The target was a TetR family transcriptional regulator from Butyrivibrio.

Target sequence: MKNIEKNNEEKILDATLRVIESHTISGTRISLIAKEADMLQSNVLYYYKTKEEILVAMQKRILDIFPKLREELRDNTEDTLESALEVFSKNEENLLKNFPEYNHAEMDFWVQSRTDEDTRTRFSQSYDLWRQEIRDVLVKYVPDLPDNLKEILPAQYVSMLEGFTIQYLIDENKIDMTEYFALSRQLILNMVKPYIK

Starting nanobody sequence: ELQLVESGGGLVQAGGSLTVSCAASGFTKGNYAMHWSRQAPGKERELVATIFKKGLILYADTVKGRFTISRDNAKNTLYLQMNSLKPEDTAMYYCARARLMGGENDYWGQGTQVTVSG

Backbone model:
């Protein structure tokens, strides 16, 4: 019973992601989700009473993928600043190349955050985690980094990764992803180099 | 040496189900992912599903909700359960190991054919 319920919840979220991919959040309806999941609408409502409950669960799932993939990548890093920074850019590269539907849905939720405070709060927490992970890497390898760079460089690196993602989702292959991410890492490395002993 | 041998392919009617498996020998510890890819005639090879060392699972959009990747670490075997099969799922299915950092896939199997009729 519990395994069947968890499987159906996952089916509903899988279907929701596909519906968001093709209709955006504003075009998403429980009837479309049910059809996509090959479930009765009443069965979907058994697990999630409203569209809003499904969307909350969907945003959490989307936001959880990024740090989970980073943890998978982190286990194979060399003990260098460059390899540690590559975890973040490789994470983005893997998702964009193989699973862009997560990034598409993330952009739709980003728009929703303008009018929904709970959605905004979950994004703010996700950005805090992302910046903090990068900050931890910088402090580990560059302990003498000035406080202003500890605050700003993580945010700048996030911006370079996310800014490329936005462009890529519009017109793939206009900018070489590997070269962009390599230059992004090099820019961070160059900025911190004066503080490495 | 790691070797990957796929099996379980065959002919199946549209709407049917099939499980393919991949036996791994020479398993070594390391930080890598296992995945299924497929190649239809005249098309590029495409990723189908990935299972990571710590249990993260990701699916291609075209198979999500219909396919399930799993592994049995005791048997060193990777599985792909394919439900609600469509003629578009017809392809040679390969299992592979991927390095997560600094590299491409190290090892590929020889593939198992899945043909969906109707």
């Amino acid at each position: 019973m519990k395994n069947i319920e968890k499987n159906n919840e996952e089916k509903i979220l899988d279907a929701t992601l596909r519906v968001i991919e093709s209709h955006t959040i504003s075009g998403t309806r429980i009837s479309l989700i049910a059809k996509e999941a090959d479930m009765l609408q009443s069965n979907v409502l058994y697990y999630y009473k409203t569209k809003e409950e499904i969307l909350v669960a969907m945003q959490k799932r989307i936001l959880d993928i990024f740090p989970k993939l980073r943890e998978e990548l982190r286990d194979n890093t060399e003990d260098t600043l460059e390899s540690a920074l590559e975890v973040f850019s490789k994470n983005e590269e893997n998702l964009l190349k193989n699973f862009p539907e997560y990034n598409h849905a993330e952009m739709d939720f980003w728009v929703q955050s303008r009018t929904d405070e709970d959605t905004r709060t979950r994004f703010s927490q996700s950005y805090d985690l992302w910046r903090q992970e990068i900050r931890d890497v910088l402090v580990k390898y560059v302990p003498d980094l000035p406080d202003n760079l500890k605050e700003i460089l993580p945010a700048q690196y996030v911006s370079m990764l996310e800014g490329f993602t936005i462009q890529y989702l519009i017109d793939e292959n206009k900018i070489d992803m590997t070269e962009y991410f390599a230059l992004s890492r090099q820019l961070i490395l160059n900025m911190v180099k004066p503080y490495i002993k | 040496e790691l070797q990957l041998v796929e099996s379980g392919g065959g002919l199946v009617q549209a709407g049917g189900s099939l499980t393919v498996s991949c036996a791994a020998s020479g398993f070594t510890k390391g930080n890598y992912a296992m995945h299924w890819s497929r190649q239809a005639p005249g098309k590029e090879r495409e990723l189908v599903a990935t299972i990571f060392k710590k249990g993260l699972i990701l699916y291609a959009d075209t198979v999500k909700g219909r396919f399930t990747i799993s592994r049995d670490n005791a048997k060193n075997t990777l599985y792909l359960q394919m439900n609600s099969l469509k003629p578009e799922d017809t392809a040679m299915y390969y299992c592979a190991r991927a390095r997560l950092m600094g590299g491409e896939n190290d090892y590929w199997g020889q593939g198992t054919q899945v043909t969906v009729s109707g």

All structures and effects on binding described here were computational predictions, not measurements.

With binder Met101 mutated to Tyr in CDR3, predicted affinity fell. The methionine had lain against target Leu73, Glu86, Val87 and Lys90, whereas the variant could not be placed reliably. A rigid ring may have fitted this surface less well than a flexible chain. The starting design remained the incumbent.

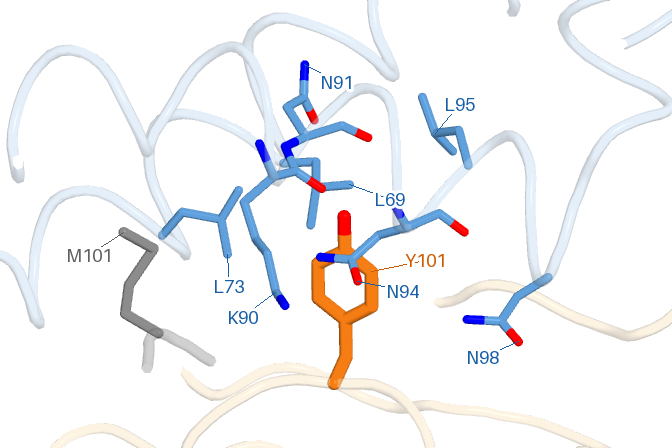
Met101 to Tyr, overlaid on the earlier pose near target Leu73 and Lys90, with the old side chain gray, the new one orange and target residues blue. In every panel, a dashed line is a polar contact in that particular model; the discussion ignores those that don't recur across predictions.

Within the binder, the Leu58 to Tyr mutation in CDR2 decreased predicted affinity. Leucine had occupied a hydrophobic patch formed by target Ile65, Phe99 and Tyr102. No dependable binding mode emerged for the variant, perhaps because the patch could not accommodate a larger, hydroxyl-bearing ring.

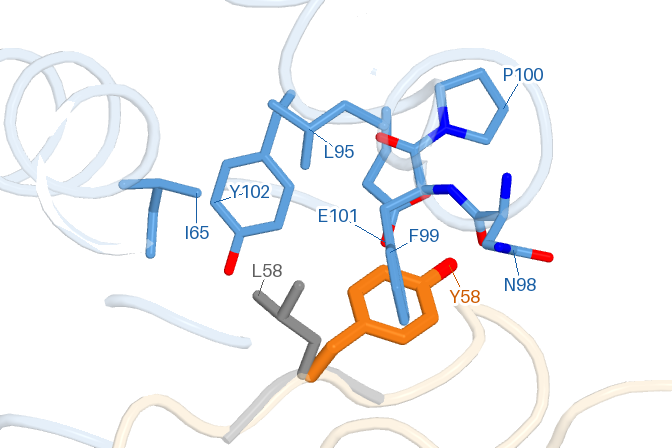
Leu58 to Tyr, overlaid on the earlier pose near target Ile65, Phe99 and Tyr102.

Combining Asn31 to Ser in CDR1 with Leu58 to Trp was predicted to be unfavorable for binding. Binder Asn31 had rested on target Asn76 and Leu58 on the hydrophobic patch, but the variant's position was uncertain. Crowding by the bulky indole was plausible, although the trial did not separate the mutations.

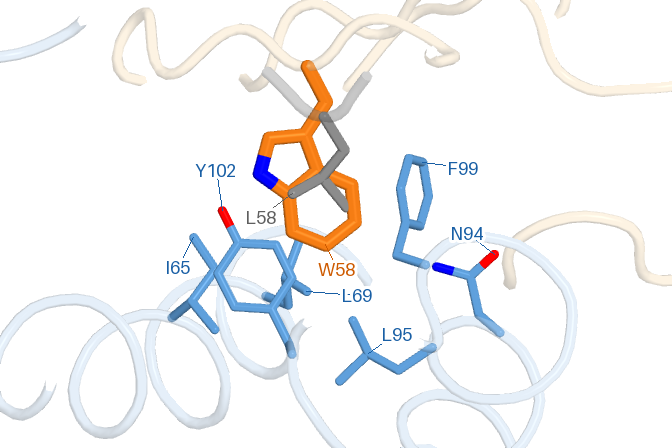
Leu58 to Trp, with target Ile65, Leu69, Phe99 and Tyr102.

Mutating binder Leu58 to Gly seemed to diminish modelled affinity. This removed the side chain that had met target Ile65, Phe99 and Tyr102, and left the complex poorly defined. Together with the tyrosine result, it suggested that the patch needed nonpolar bulk of a particular size.

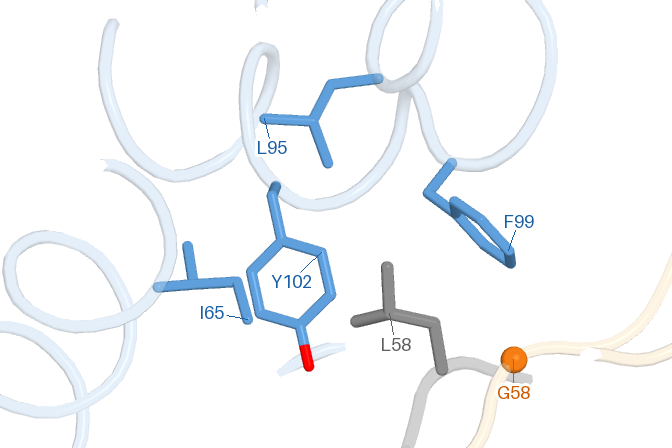
Leu58 to Gly, with target Ile65, Leu95, Phe99 and Tyr102.

Met101 to Arg, when placed in the incumbent, shifted predicted binding unfavorably. The methionine's contacts gave way to no reliable arrangement. Arginine is also long and flexible, but its charge probably suited neither target Leu73 and Val87 nor the positive Lys90, despite the nearby Glu86.

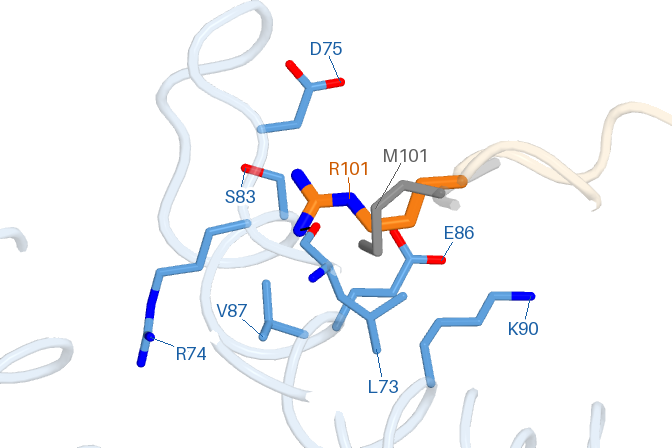
Met101 to Arg, with target Leu73, Glu86, Val87 and Lys90.

The computed outcome of Gly102 to Arg in CDR3 was an improvement in target engagement. Glycine had made no persistent contact, and the arginine only grazed target Lys90, so the contacts did not explain the gain. This variant became the incumbent.

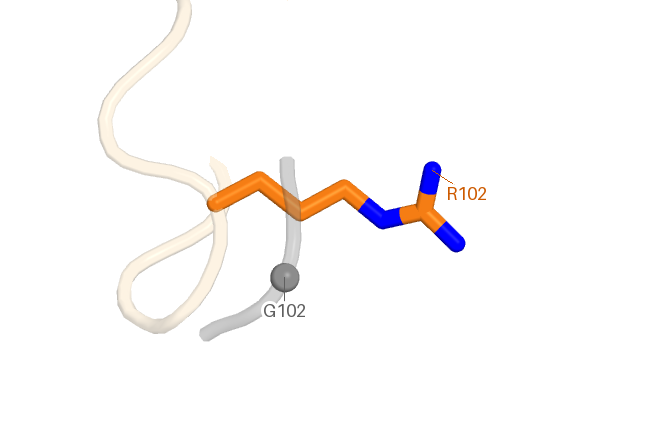
Gly102 to Arg, with no target residue near enough to be drawn.

With Leu56 to Phe and Leu58 to Ile in CDR2, predicted affinity fell sharply. Binder Leu56 had lain against target Lys68, Leu69 and Glu72, with a backbone hydrogen bond to Glu72, while Leu58 covered the hydrophobic patch. The variant found no convincing position. Both replacements were hydrophobic, which pointed to shape as the problem at either site or both.

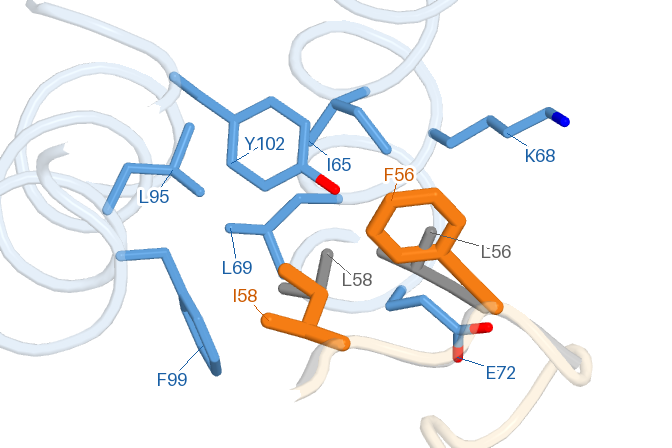
Leu56 to Phe and Leu58 to Ile, overlaid on the earlier pose near target Lys68, Leu69, Glu72 and Phe99.

Within the binder, the Lys54 to Arg mutation in CDR2 did not appreciably alter predicted affinity. Like lysine, arginine leaned on target Glu71 and Glu72, hydrogen-bonded through its backbone to Glu72 and formed a salt bridge with Asp75. The bridge to Glu71 disappeared, while binder Lys64 gained contact with target Leu17. Either cation apparently suited this acidic stretch, and the incumbent kept lysine.

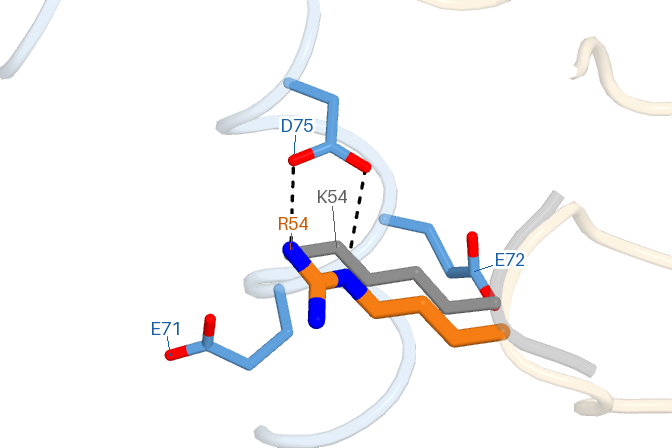
Lys54 to Arg, with target Glu71, Glu72 and Asp75.

Mutating binder Lys54 to His was predicted to be strongly unfavorable for binding. Lysine had paired with target Glu71 and Asp75, whereas the histidine variant had no well-defined placement. Being shorter and mostly uncharged at neutral pH, histidine probably could not sustain such salt bridges.

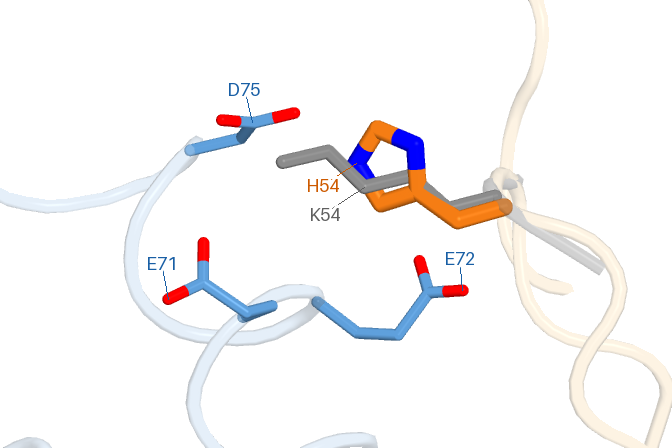
Lys54 to His, overlaid on the earlier pose near target Glu71, Glu72 and Asp75.

Thr50 to Ala together with Tyr59 to Leu, both in CDR2, seemed to leave modelled affinity intact. Alanine gave up a glancing contact with target Phe99, and leucine brushed target Phe99 and Glu101 as tyrosine had. Binder Leu58 also lost contact with target Tyr102. Both mutated positions appeared peripheral, and neither mutation was carried forward.

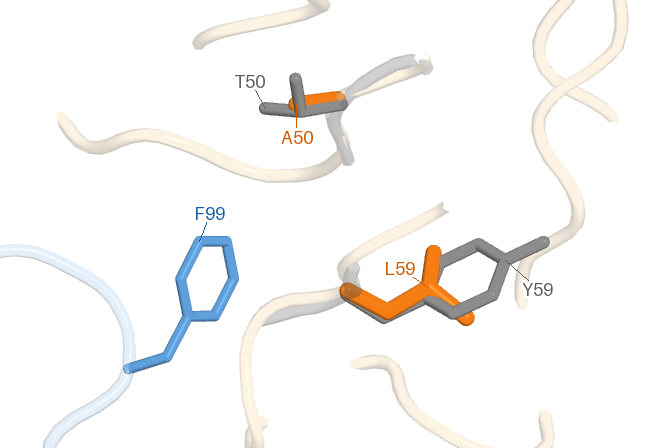
Thr50 to Ala and Tyr59 to Leu, with target Phe99.

Gly103 to Pro, when placed in the incumbent's CDR3, produced a large favorable shift in predicted binding. Neither residue touched the target consistently, and the only new feature was the approach of binder Arg102 to the like-charged target Lys90. The contacts thus offered no explanation, though proline may have stiffened the loop in a useful conformation. The variant became the incumbent.

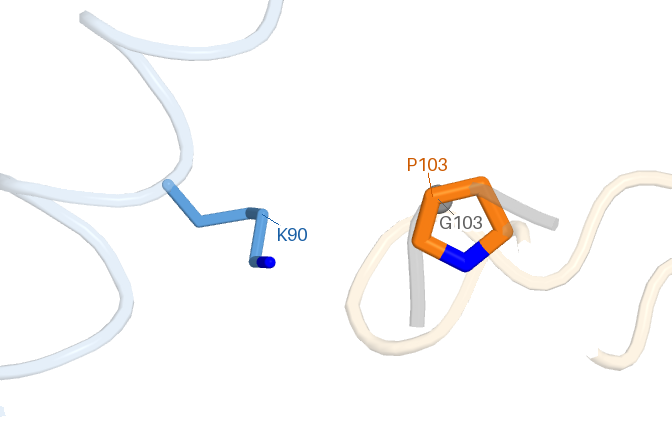
Gly103 to Pro, with target Lys90.

The computed outcome of Leu58 to Ile with Tyr59 to Asp in CDR2 was a large loss of engagement. Isoleucine met target Ile65 and Phe99, where the incumbent's leucine had met Phe99 and Tyr102. Aspartate exchanged tyrosine's light contacts for a salt bridge with target Lys6, but lay near the like-charged Asp14. Binder Lys64 reached target Arg18, binder Thr68 and Ser70 reached target Ile4, and binder Gly55 lost its backbone hydrogen bond to target Glu72, suggesting a shifted interface. Both trials containing Ile58 had fared badly, but neither isolated it.

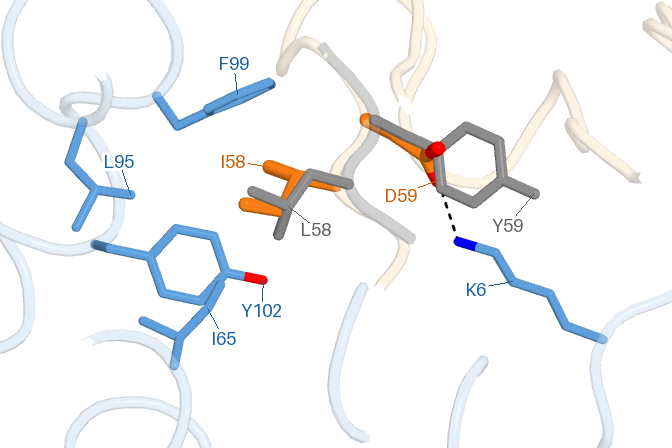
Leu58 to Ile and Tyr59 to Asp, with target Lys6, Ile65, Phe99 and Tyr102.

With Leu100 to Val and Pro103 to Ala in CDR3, predicted affinity dropped. Leucine had spanned target Glu72 and Leu73, but the shorter valine reached only Leu73, and alanine skimmed target Lys90. Binder Met101 lost contact with target Asp75's neighbor Asn76, and binder Arg102 lost both its proximity to Lys90 and a salt bridge it had made with target Glu86. New contacts from binder Asn31 to target Asp75 and the Glu72 backbone did not compensate. Reduced packing, a looser loop or both could have been responsible.

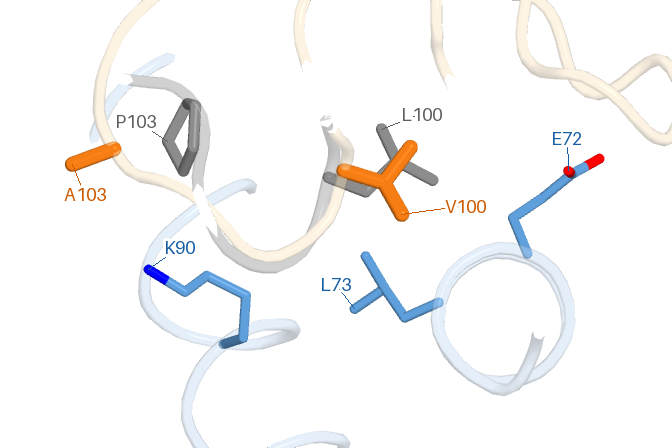
Leu100 to Val and Pro103 to Ala, with target Glu72, Leu73 and Lys90.

Within the binder, the paired CDR2 mutations Phe52 to Tyr and Lys54 to Arg increased predicted affinity. Tyrosine preserved the ring's contacts with target Leu69 and Glu72. Arginine kept the packing and backbone hydrogen bond of lysine, but bridged to target Asp75 instead of Glu71. Binder Lys53 lost its own bridge to Asp75, and binder Gly55 its backbone bond to Glu72. Arg54 alone had been neutral, which hinted at a role for Tyr52, although that trial had preceded Pro103. Both mutations entered the incumbent.

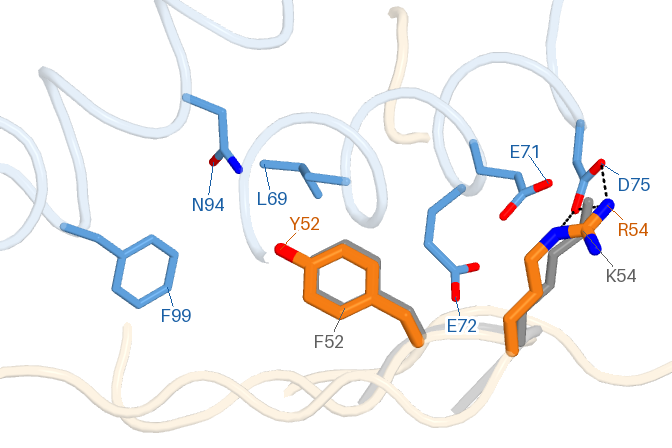
Phe52 to Tyr and Lys54 to Arg, with target Leu69, Glu71, Glu72 and Asp75.

Arg54 to Asn in CDR2, combined with Leu100 to Asp in CDR3, was predicted to be highly unfavorable for binding. Arginine had paired with target Asp75 and leucine had rested on target Glu72 and Leu73, but the variant could not be positioned with confidence. Removing a positive charge and introducing a negative one beside an acidic helix were both plausible causes.

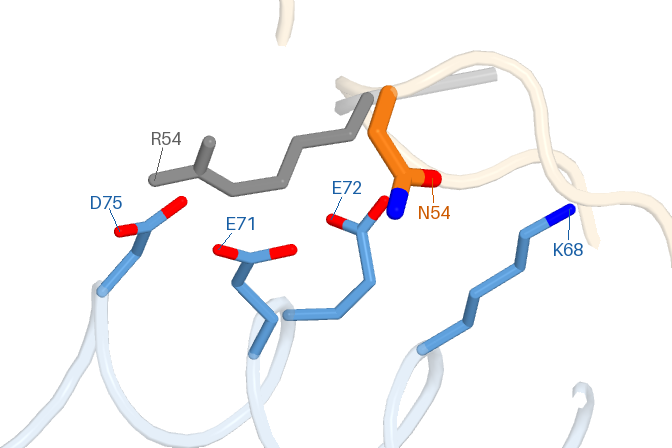
Arg54 to Asn, overlaid on the earlier pose near target Lys68, Glu71, Glu72 and Asp75.

Lys29 to Leu in CDR1 seemed to leave modelled affinity unchanged. Neither residue made lasting contact with the target. Elsewhere, binder Lys53 regained its bridge to target Asp75, binder Arg54 hydrogen-bonded to the target Glu71 backbone, and binder Leu58 reached target Leu69, without evident benefit. The mutation was not retained.

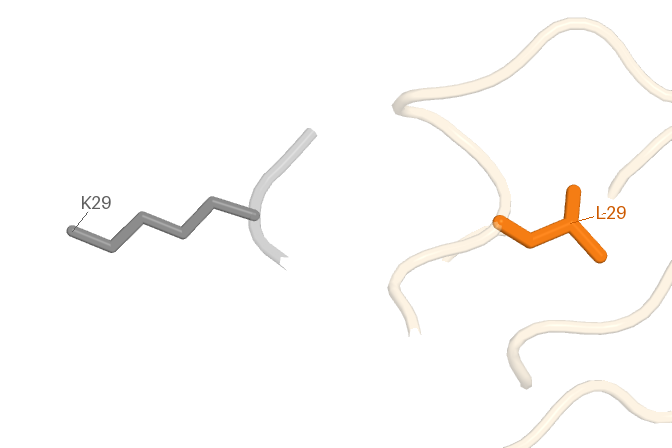
Lys29 to Leu, with the earlier binder overlaid on the new pose and no target residue near enough to be drawn.

The best design overall carried Phe52 to Tyr, Lys54 to Arg, Gly102 to Arg and Gly103 to Pro. Its predicted binding was far better than that of the starting design, and its interface was modelled with confidence.

Final nanobody sequence: ELQLVESGGGLVQAGGSLTVSCAASGFTKGNYAMHWSRQAPGKERELVATIYKRGLILYADTVKGRFTISRDNAKNTLYLQMNSLKPEDTAMYYCARARLMRPENDYWGQGTQVTVSG

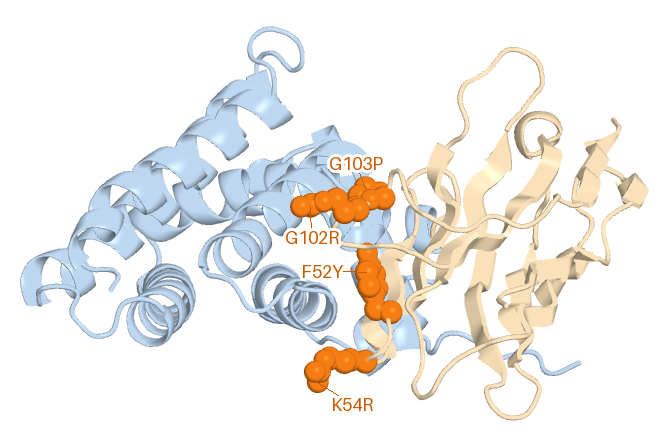
The final complex, with the target pale blue, the binder pale orange and side chains differing from the start as orange spheres.

Taken together, the predictions favored a binder that engaged the target's helices mainly through CDR2 and CDR3. In CDR2, this meant an aromatic ring at position 52 against target Leu69 and Glu72, and a long cation at 54 facing target Glu71 and Asp75. It also meant keeping leucine at 56 against target Lys68 and Leu69, and at 58 against target Phe99 and Tyr102. In CDR3, the predictions favored Leu100 and the flexible, nonpolar Met101 around target Leu73, followed by Arg102 within reach of target Glu86 and a proline at 103 that presumably shaped the loop. Binder positions 29, 50 and 59 tolerated the replacements tried. The predictions argued against tyrosine or glycine at 58, tyrosine or arginine at 101 and histidine at 54. On the weaker evidence of paired mutations, they also discouraged Asn54, Phe56, Ile58, Trp58, Asp59, Val100, Asp100 and Ala103 in the binder.